A minibinder against protein phosphatase 1 regulatory subunit 3D

The surface we are looking at is a stretch of beta strands, with adjoining loops and a short helix, on protein phosphatase 1 regulatory subunit 3D. It mixes prolines, leucines and aromatic rings with polar and charged groups, and a 71-residue minibinder covers it with two helices.

Here is the target: PLQCLVPASPPPVEAADFGERLRRQLVCLERVTCSDLGISGTVRVLNLAFEKQVTVRYTFSGWRSVHEAVARWRGPAGAEGTEDVFAFGFPVPPFLLELGSRVHFALRYRVAGAEHWDNNDGCDYSLTCRNHALHMPRGECEESWIHFI

And here is the starting binder: QSSKKLIAFLLRLKYYKFRKSFKRFAKAFQAKIKSKSKSSSKEVVDELSDWARQFSKIFKTELIVLLKKAQ

Modelled complex:
């Protein structure tokens, strides 16, 4: 297969307005990429309290089914530790990948008794399965999965 | 609920992408174990176990969605 998931937009952390979005939303996606086992990314939050919960809500089915992944703290960011970075990852079973398939997600940040969201201004963040002609790894061996059943 | 029964049902509905998807998962998981097991840290083993658990849950849930769409 020559298909891979590609983010629909550039990394928010590289946009000029990232800091303003972070201050407004208290949580903002930094970047998302397709990893060797699925999707991974990082999230920036404002450091408002020691206890923080960052969760990714995601879907392969246009929100007919919803999954959650808990993001894990990676370290401080910003001047004098005013921000933190969390990392997340979730698998994407390859049978969900067809040309044009989409993964949608939004971020939830719970801190100091309040809940904040980054849902890309209501549009969701997304990745789309695209045919990548310059990236031509050979397909998998079909025999191996029989031994798992 | 038997995973073999669910798999057989999907094959009867001709969702052959399931076979390739499971083979891709198995191959990626084996490669991850092979590259990480030399370190043998509990953290690496726990991470791979969590990944496999998440994959299993997604797989089962999304197959049910596909079955409902096939009706």
């Amino acid at each position: 297969p020559l298909q891979c998931l590609v983010p629909a937009s550039p990394p928010p952390v590289e946009a000029a307005d990232f800091g303003e979005r972070l201050r407004r939303q208290l949580v903002c996606l930094e970047r998302v990429t397709c990893s060797d086992l699925g999707i991974s990314g990082t999230v920036r939050v404002l450091n408002l309290a020691f206890e923080k919960q960052v969760t990714v809500r995601y879907t392969f089915s246009g929100w007919r089914s919803v999954h959650e992944a808990v993001a894990r703290w990676r370290g401080p960011a910003g001047a004098e530790g005013t921000e933190d970075v969390f990392a997340f990852g979730f698998p994407v079973p390859p049978f969900l990948l067809e040309l044009g398939s989409r993964v949608h997600f939004a971020l939830r940040y719970r801190v100091a008794g309040a809940e904040h969201w980054d849902n890309n201004d209501g549009c969701d963040y997304s990745l789309t399965c695209r045919n990548h002609a310059l990236h031509m790894p050979r397909g998998e061996c079909e025999e191996s999965w029989i031994h798992f059943i | 609920q038997s995973s073999k029964k669910l798999i057989a049902f999907l094959l009867r509905l001709k969702y052959y992408k399931f076979r390739k998807s499971f083979k891709r998962f198995a191959k990626a998981f084996q490669a991850k174990i092979k590259s990480k097991s030399k370190s043998s840290s509990k953290e690496v083993v726990d991470e791979l176990s969590d990944w496999a658990r998440q994959f299993s849950k997604i797989f089962k849930t999304e197959l049910i969605v596909l079955l409902k769409k096939a009706q």

Nothing we will see is measured: the structures are predicted, and each effect on binding is a computational judgment of the modelled interface. At each step, a script makes replacements in the best binder so far, which we call the incumbent.

Step 1. We begin with R to D at position 19 and K to R at position 32. R19 grazes the target's W145, and K32 lies against its L37. The pair is predicted to be strongly deleterious, so we keep the starting design. The variant cannot be placed reliably on the target, leaving no contacts to explain the loss.

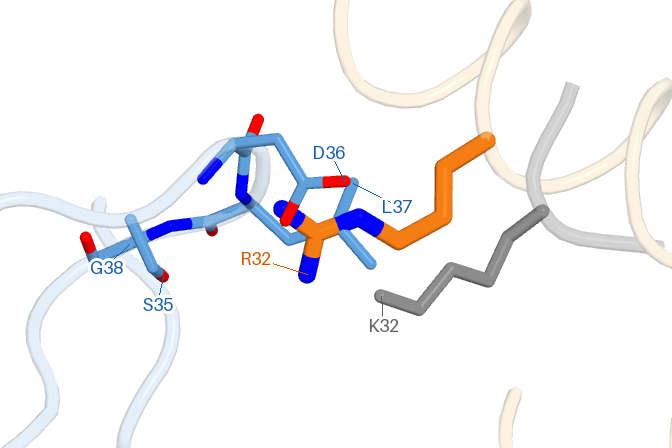
K to R at position 32, overlaid on the incumbent's pose near target D36 and L37, with the old side chain gray, the new one orange and target residues blue. Each close-up shows one of several predicted models, with close polar atoms joined by dashes; only those that persist from model to model count as bonds in the text.

Step 2. Next come A to I at position 26, F to L at position 55 and I to R at position 58. A26 has no steady partner; F55 and I58 both touch target P91 and P93, and I58 also reaches Y58, F60 and H67. Predicted affinity decreases sharply, and no dependable pose emerges. A charge in that largely nonpolar patch is a plausible cause, though it is not tested alone.

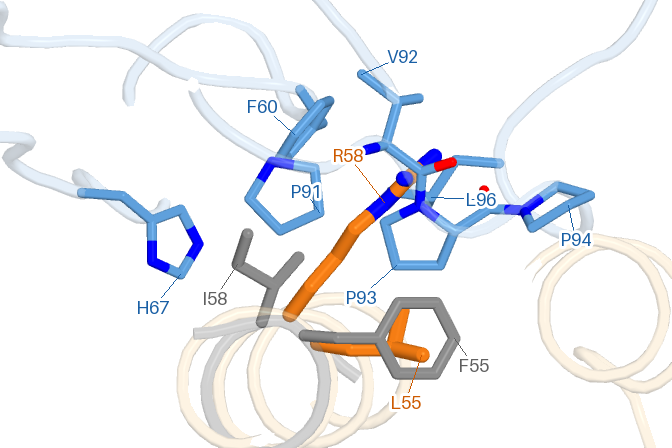
I to R at position 58 and F to L at position 55, overlaid on the incumbent's pose near target F60, H67, P91 and P93.

Step 3. Now take R to S at position 24, K to N at position 27 and K to P at position 57. R24 touches target P1, K27 has no lasting contact, and K57 brushes target H67. This variant is predicted to bind more weakly, and its placement is uncertain. Proline may disrupt the second helix.

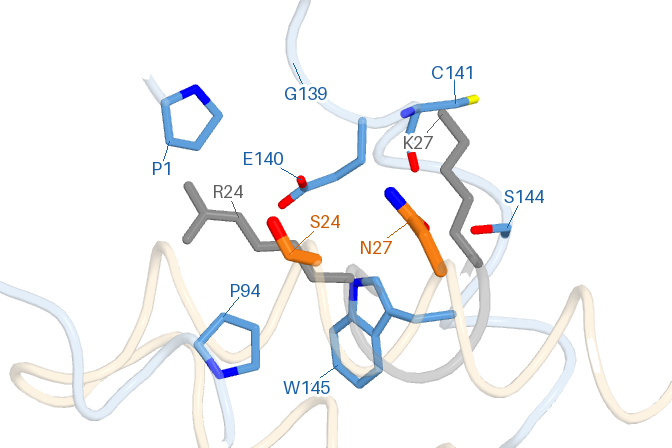
R to S at position 24 and K to N at position 27, overlaid on the incumbent's pose near target P1, P94 and W145.

Step 4. A to I at position 26 returns, with L to W at position 63, where leucine rests on target F95. The combination is predicted to be neutral, and we leave it behind. Neither new side chain holds a contact, but the binder shifts: its K14 pairs with target E98 and its Q54 meets target A69, perhaps compensating.

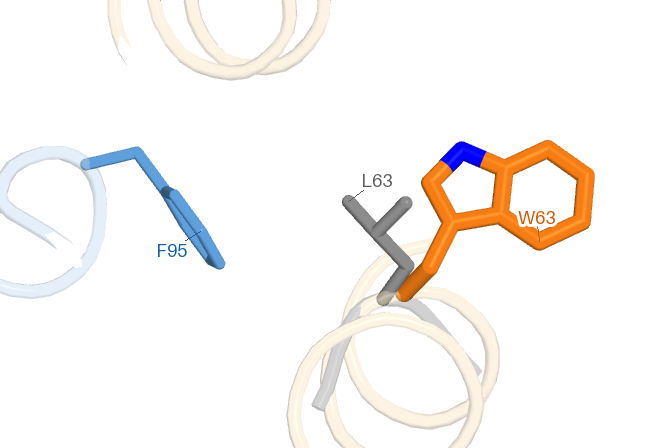
L to W at position 63, with target F95.

Step 5. We try F to W at position 18 and A to R at position 28. F18 sits against target W145, and A28 against target L37. The result is predicted to bind more tightly and becomes the incumbent. In a shifted pose, W18 covers target F95 and L96, R28 has no steady partner, and the binder's E62 and L66 leave F95. The larger ring may suit this hydrophobic helix, but we cannot separate the two replacements.

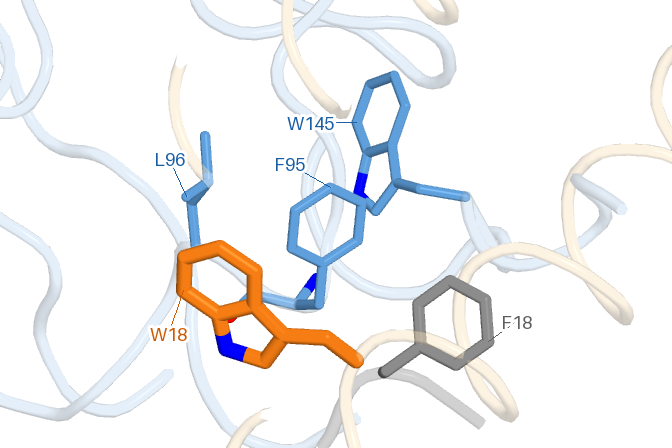
F to W at position 18, with target F95, L96 and W145.

Step 6. Here we have E to M at position 47 and V to E at position 65. E47 leans on target R72, while V65 just reaches target S65. Predicted affinity decreases, so the incumbent stays. M47 finds no stable contact, and E65 only skims target R64 and S65. The binder moves, its W18 trading target F95 and L96 for P94 and its K32 losing a salt bridge to target D36, which may explain the decline.

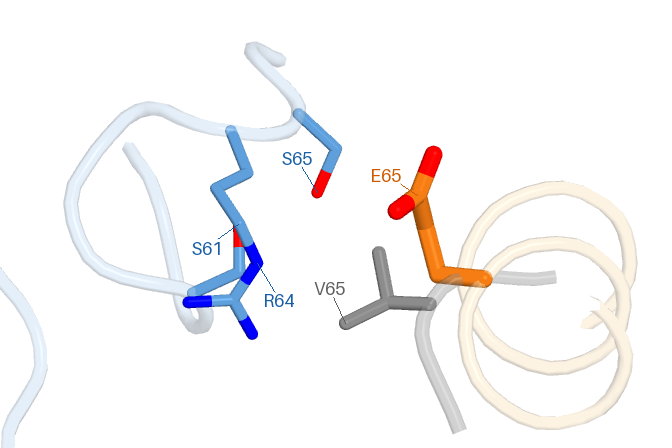
V to E at position 65, with target S61, R64 and S65.

Step 7. Consider K to R at position 17 and S to G at position 40, in the binder's loop. Neither old residue steadily touches the target in the incumbent. The pair is predicted to be tolerated, without gain, and is not kept. The pose shifts and R17 forms a salt bridge with target E98, apparently adding little.

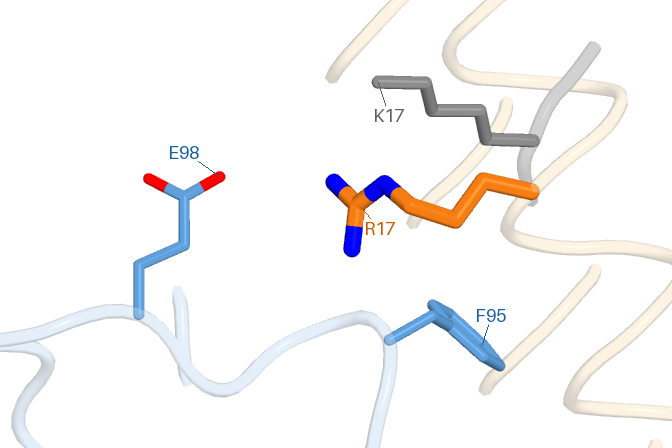
K to R at position 17, with target F95 and E98.

Step 8. The replacements are K to R at position 27, F to L at position 29 and W to M at position 51. K27 lacks a partner, F29 touches target L37, and W51 spans target L37, G38 and G89 through P91. Predicted affinity is essentially unchanged, and the incumbent stands. L29 loosens its contact, M51 retains L37, F90 and P91, and the shifted binder pairs its E47 with target R74. The large ring at 51 seems dispensable.

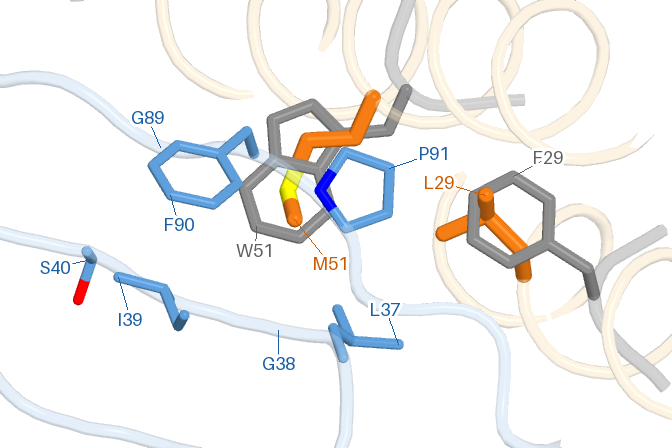
W to M at position 51 and F to L at position 29, with target L37, G38 and G89 through P91.

Step 9. Now we make S to E at position 21 and K to G at position 57. S21 contacts target F95, and K57 lightly touches target H67. The variant is predicted to bind far worse, with no trustworthy pose. Either a charge beside the aromatic ring or a helix-loosening glycine could be responsible.

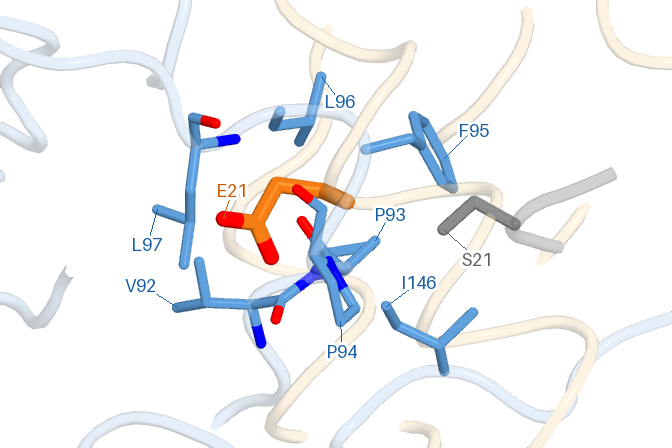
S to E at position 21, overlaid on the incumbent's pose near target P94, F95 and L96.

Step 10. S to E at position 21 appears again, with A to R at position 26 and F to E at position 59. S21 and F59 both meet target F95; A26 has no regular contact. The set is predicted to be severely damaging, and the binder has no clear placement. Exchanging a hydrophobic interface ring for a carboxylate is a likely cost.

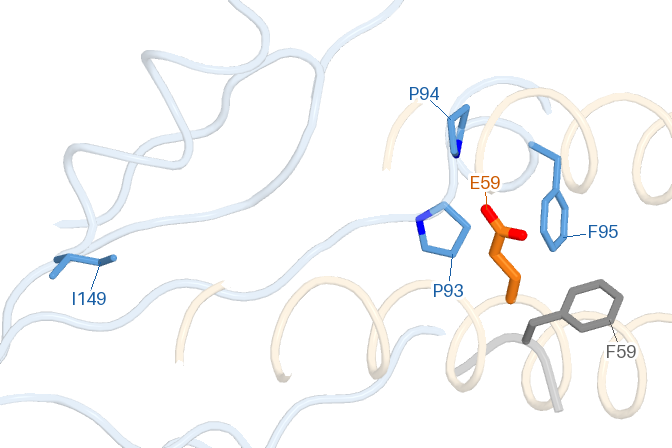
F to E at position 59, with target P93, P94, F95 and I149.

Step 11. We turn to R to P at position 19, F to S at position 25 and F to P at position 55. R19 now lacks a steady partner, F25 touches target L37 and P94, and F55 touches target P91 and P93. Predicted affinity decreases greatly, leaving no reliable pose. A proline in each helix and the loss of two rings probably harm both fold and interface.

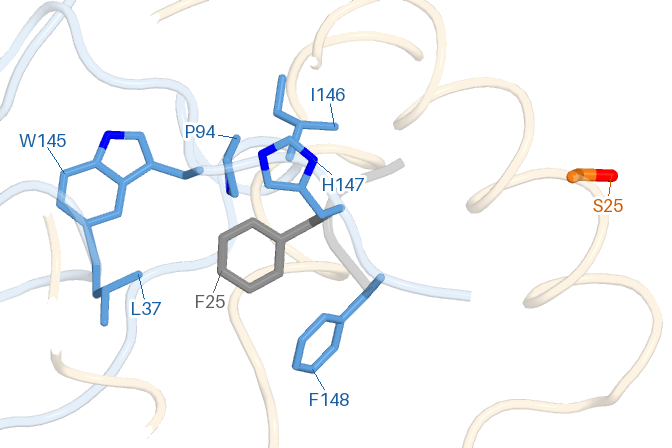
F to S at position 25, overlaid on the incumbent's pose near target L37, P94 and W145.

Step 12. This time R to V at position 24 joins A to R at position 26 and F to E at position 59. Only F59 holds a steady contact, with target F95. Again the variant is predicted to bind much more weakly and cannot be placed with confidence. Of the replacements shared with step 10, the glutamate is the likelier culprit on chemical grounds.

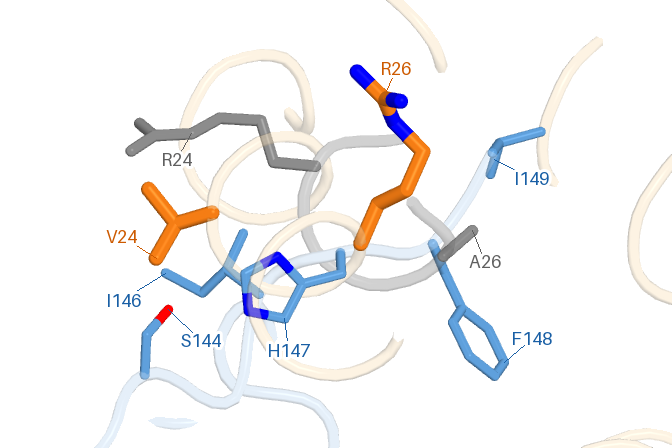
A to R at position 26 and R to V at position 24, overlaid on the incumbent's pose near target I146 through I149.

Step 13. We combine W to M at position 51 with F to L at position 55. W51 lies across target L37, G38 and G89 through P91, and F55 against target P91 and P93. The pair is predicted to be highly beneficial and gives us a new incumbent. M51 keeps all of tryptophan's partners, and L55 keeps P91. The binder resettles: its F22 and F25 gain target P93 and F25 adds V92, while its I58 leaves P93 and its F59 leaves F95. Smaller side chains may let the first helix close in. Both replacements appeared earlier without benefit, so their company seems to matter.

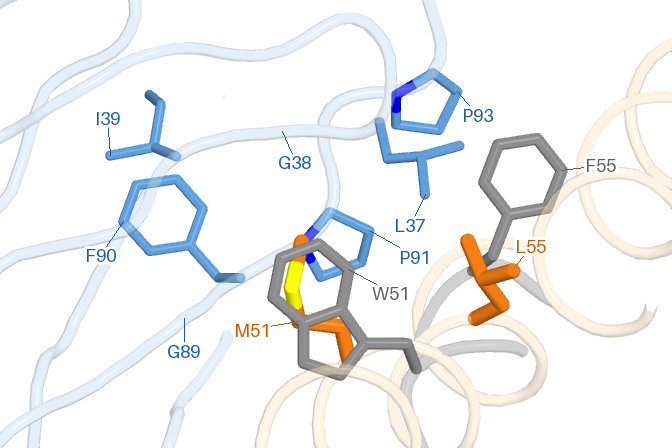
W to M at position 51 and F to L at position 55, with target L37, F90, P91 and P93.

Step 14. Next are I to M at position 58 and E to R at position 62. I58 nestles among target Y58, F60, H67 and P91; E62 hydrogen-bonds to target S65 and H67 and touches L96. Binding is predicted to be far worse. In the altered pose, M58 retains only F60 and H67, R62 has no steady partner, and the binder's T61 loses H67. Poorer packing and lost hydrogen bonds could both contribute.

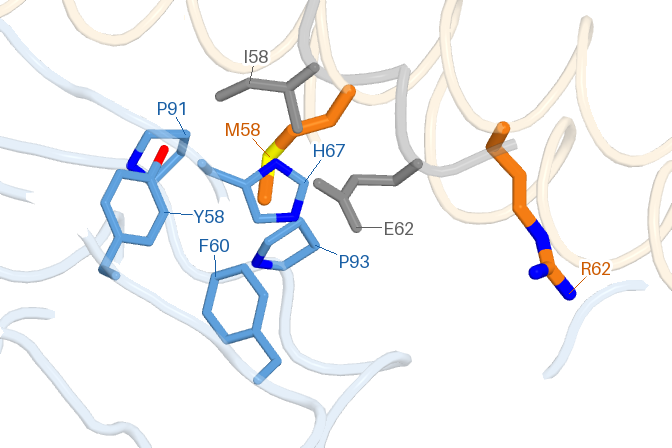
I to M at position 58 and E to R at position 62, with the old binder overlaid on the new pose near target Y58, F60, H67 and P91.

Step 15. We bring together S to E at position 21, E to M at position 47 and V to E at position 65. S21 touches target F95, E47 hydrogen-bonds to target S40 and meets F88 and G89, and V65 grazes target S65. Predicted affinity increases, and all three are carried forward. E21 stays on F95, M47 lies along target A87, F88 and G89, and E65 settles against target R64 and S65. Methionine may suit the strand, and glutamate the nearby positive charge. Yet those two were predicted to be deleterious in step 6, so the gain probably depends on the newer pose or on E21.

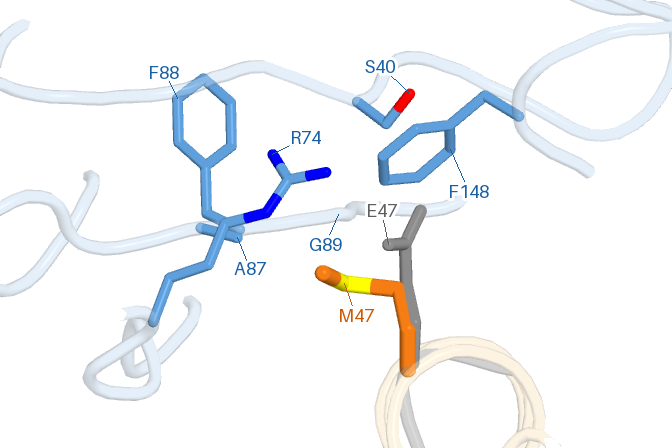
E to M at position 47, with target S40, A87, F88 and G89.

Step 16. Now come L to A at position 13, W to R at position 18 and K to G at position 57. L13 has no stable contact, W18 covers target F95 and L96, and K57 brushes target H67. The trio is predicted to be very damaging, with no credible pose. Losing the tryptophan could matter, as could glycine in the helix.

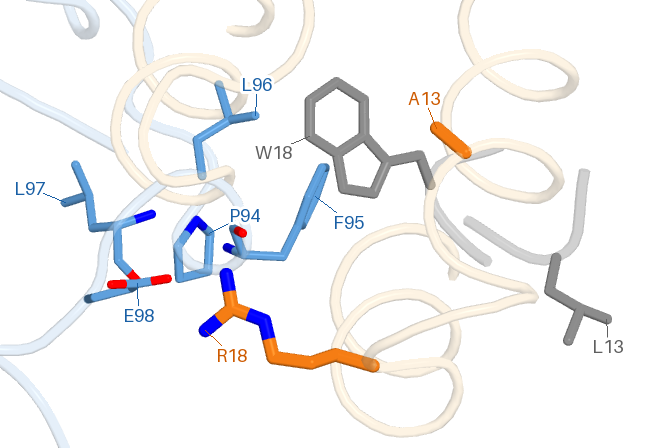
W to R at position 18 and L to A at position 13, overlaid on the incumbent's pose near target F95, L96 and E98.

Step 17. K to G at position 57 is now paired with S to A at position 41. K57 only skims target H67, and S41, in the loop, has no steady partner. This variant is predicted to bind much more weakly. Contacts at both positions are unchanged, but the first helix slides: the binder's W18, E21 and F22 lose target L96, F95 and P93 respectively, while its L11 and Y15 reach F95. Every variant with this glycine fares badly, suggesting that position 57 supports the helix.

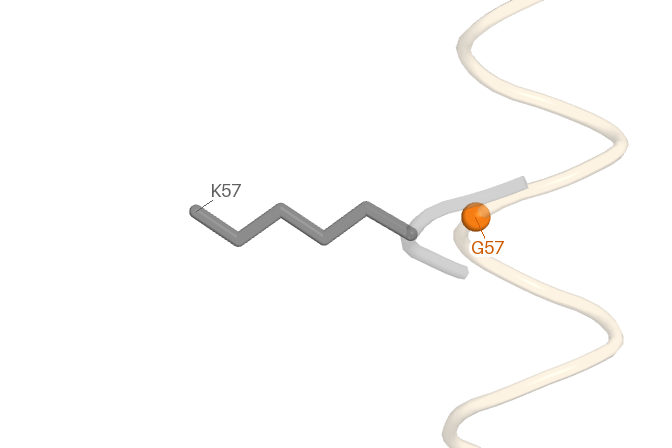
K to G at position 57, with no target residue close enough to draw.

Step 18. We try L to A at position 10 and L to I at position 63, where neither leucine now steadily engages the target. The change is predicted to be neutral and is not adopted. The new residues also lack partners, which may be why. Elsewhere, the binder's M51 gains target W145 and its E65 loses target R64.

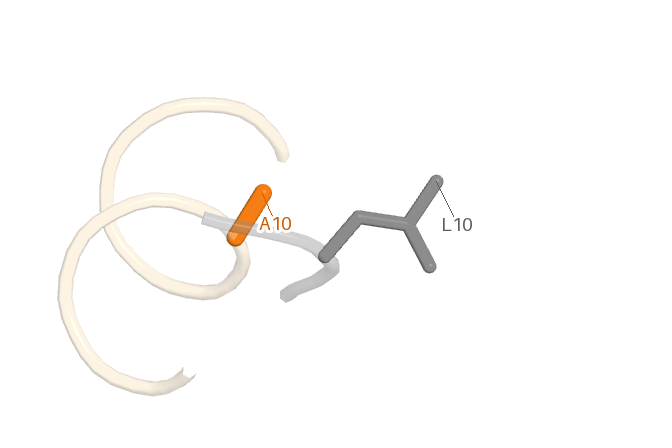
L to A at position 10, with no target residue near enough to show.

Step 19. Here we make A to R at position 26 and D to S at position 50. A26 has no lasting contact, whereas D50 forms a salt bridge with target R72. The pair is predicted to be tolerated, and the incumbent remains. Neither new residue holds a contact, and the binder's M47 loses target G89. The bridge seems to contribute little, perhaps because water competes for it.

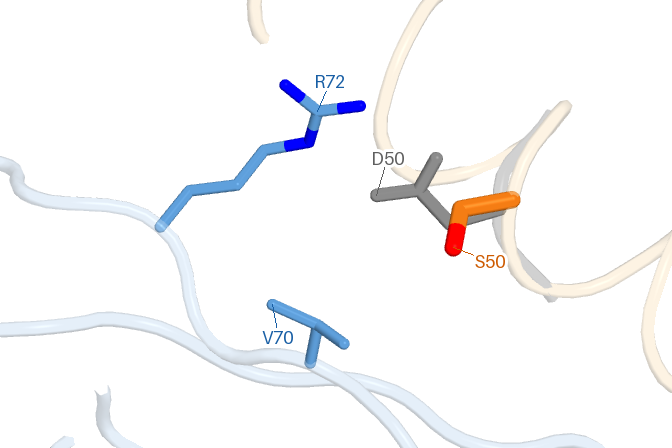
D to S at position 50, with target V70 and R72.

Our best design is therefore the one from step 15, which also carries the replacements from steps 5 and 13. It has a confidently modelled interface and is predicted to bind far more tightly than the start.

Its sequence is: QSSKKLIAFLLRLKYYKWRKEFKRFAKRFQAKIKSKSKSSSKEVVDMLSDMARQLSKIFKTELIELLKKAQ

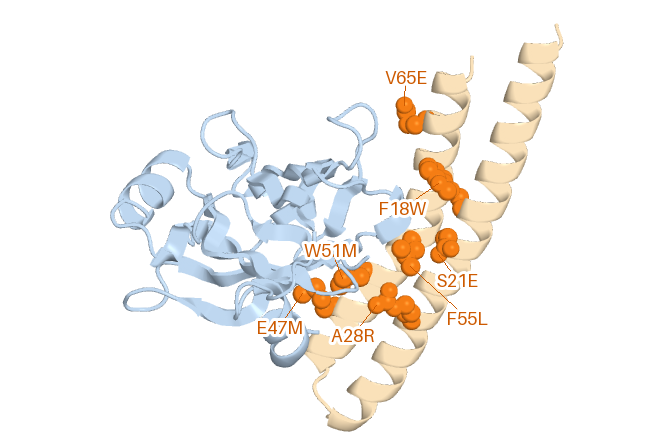
The whole final complex, with the target pale blue, the binder pale orange and side chains that differ from the start as orange spheres.

So what does this target want? The predictions favor hydrophobic cover over its L37 and its stretch from G89 to L96. The binder's first helix supplies aromatic rings at 18, 22, 25 and 29. Its second does best with nonaromatic hydrophobic side chains: methionine at 47 along the strand, methionine at 51 together with leucine at 55 over target P91, and isoleucine at 58 against target Y58, F60 and H67.

Around that core, the favored design has polar partners: glutamine at 54 bonding to target Y58, glutamate at 62 bonding to target S65 and H67, glutamate at 65 beside target R64, and arginine at 28, which ends up paired with target D36. Salt bridges to target E98 and R72 appear to matter little.

The predictions disfavor variants that put charges at binder positions 18, 58 or 59, reverse the charge at 62, or place proline or glycine in the helices, even at 57, which scarcely meets the target. Because the replacements always come in groups, these preferences are inferences, and the same replacement can fare differently in another setting.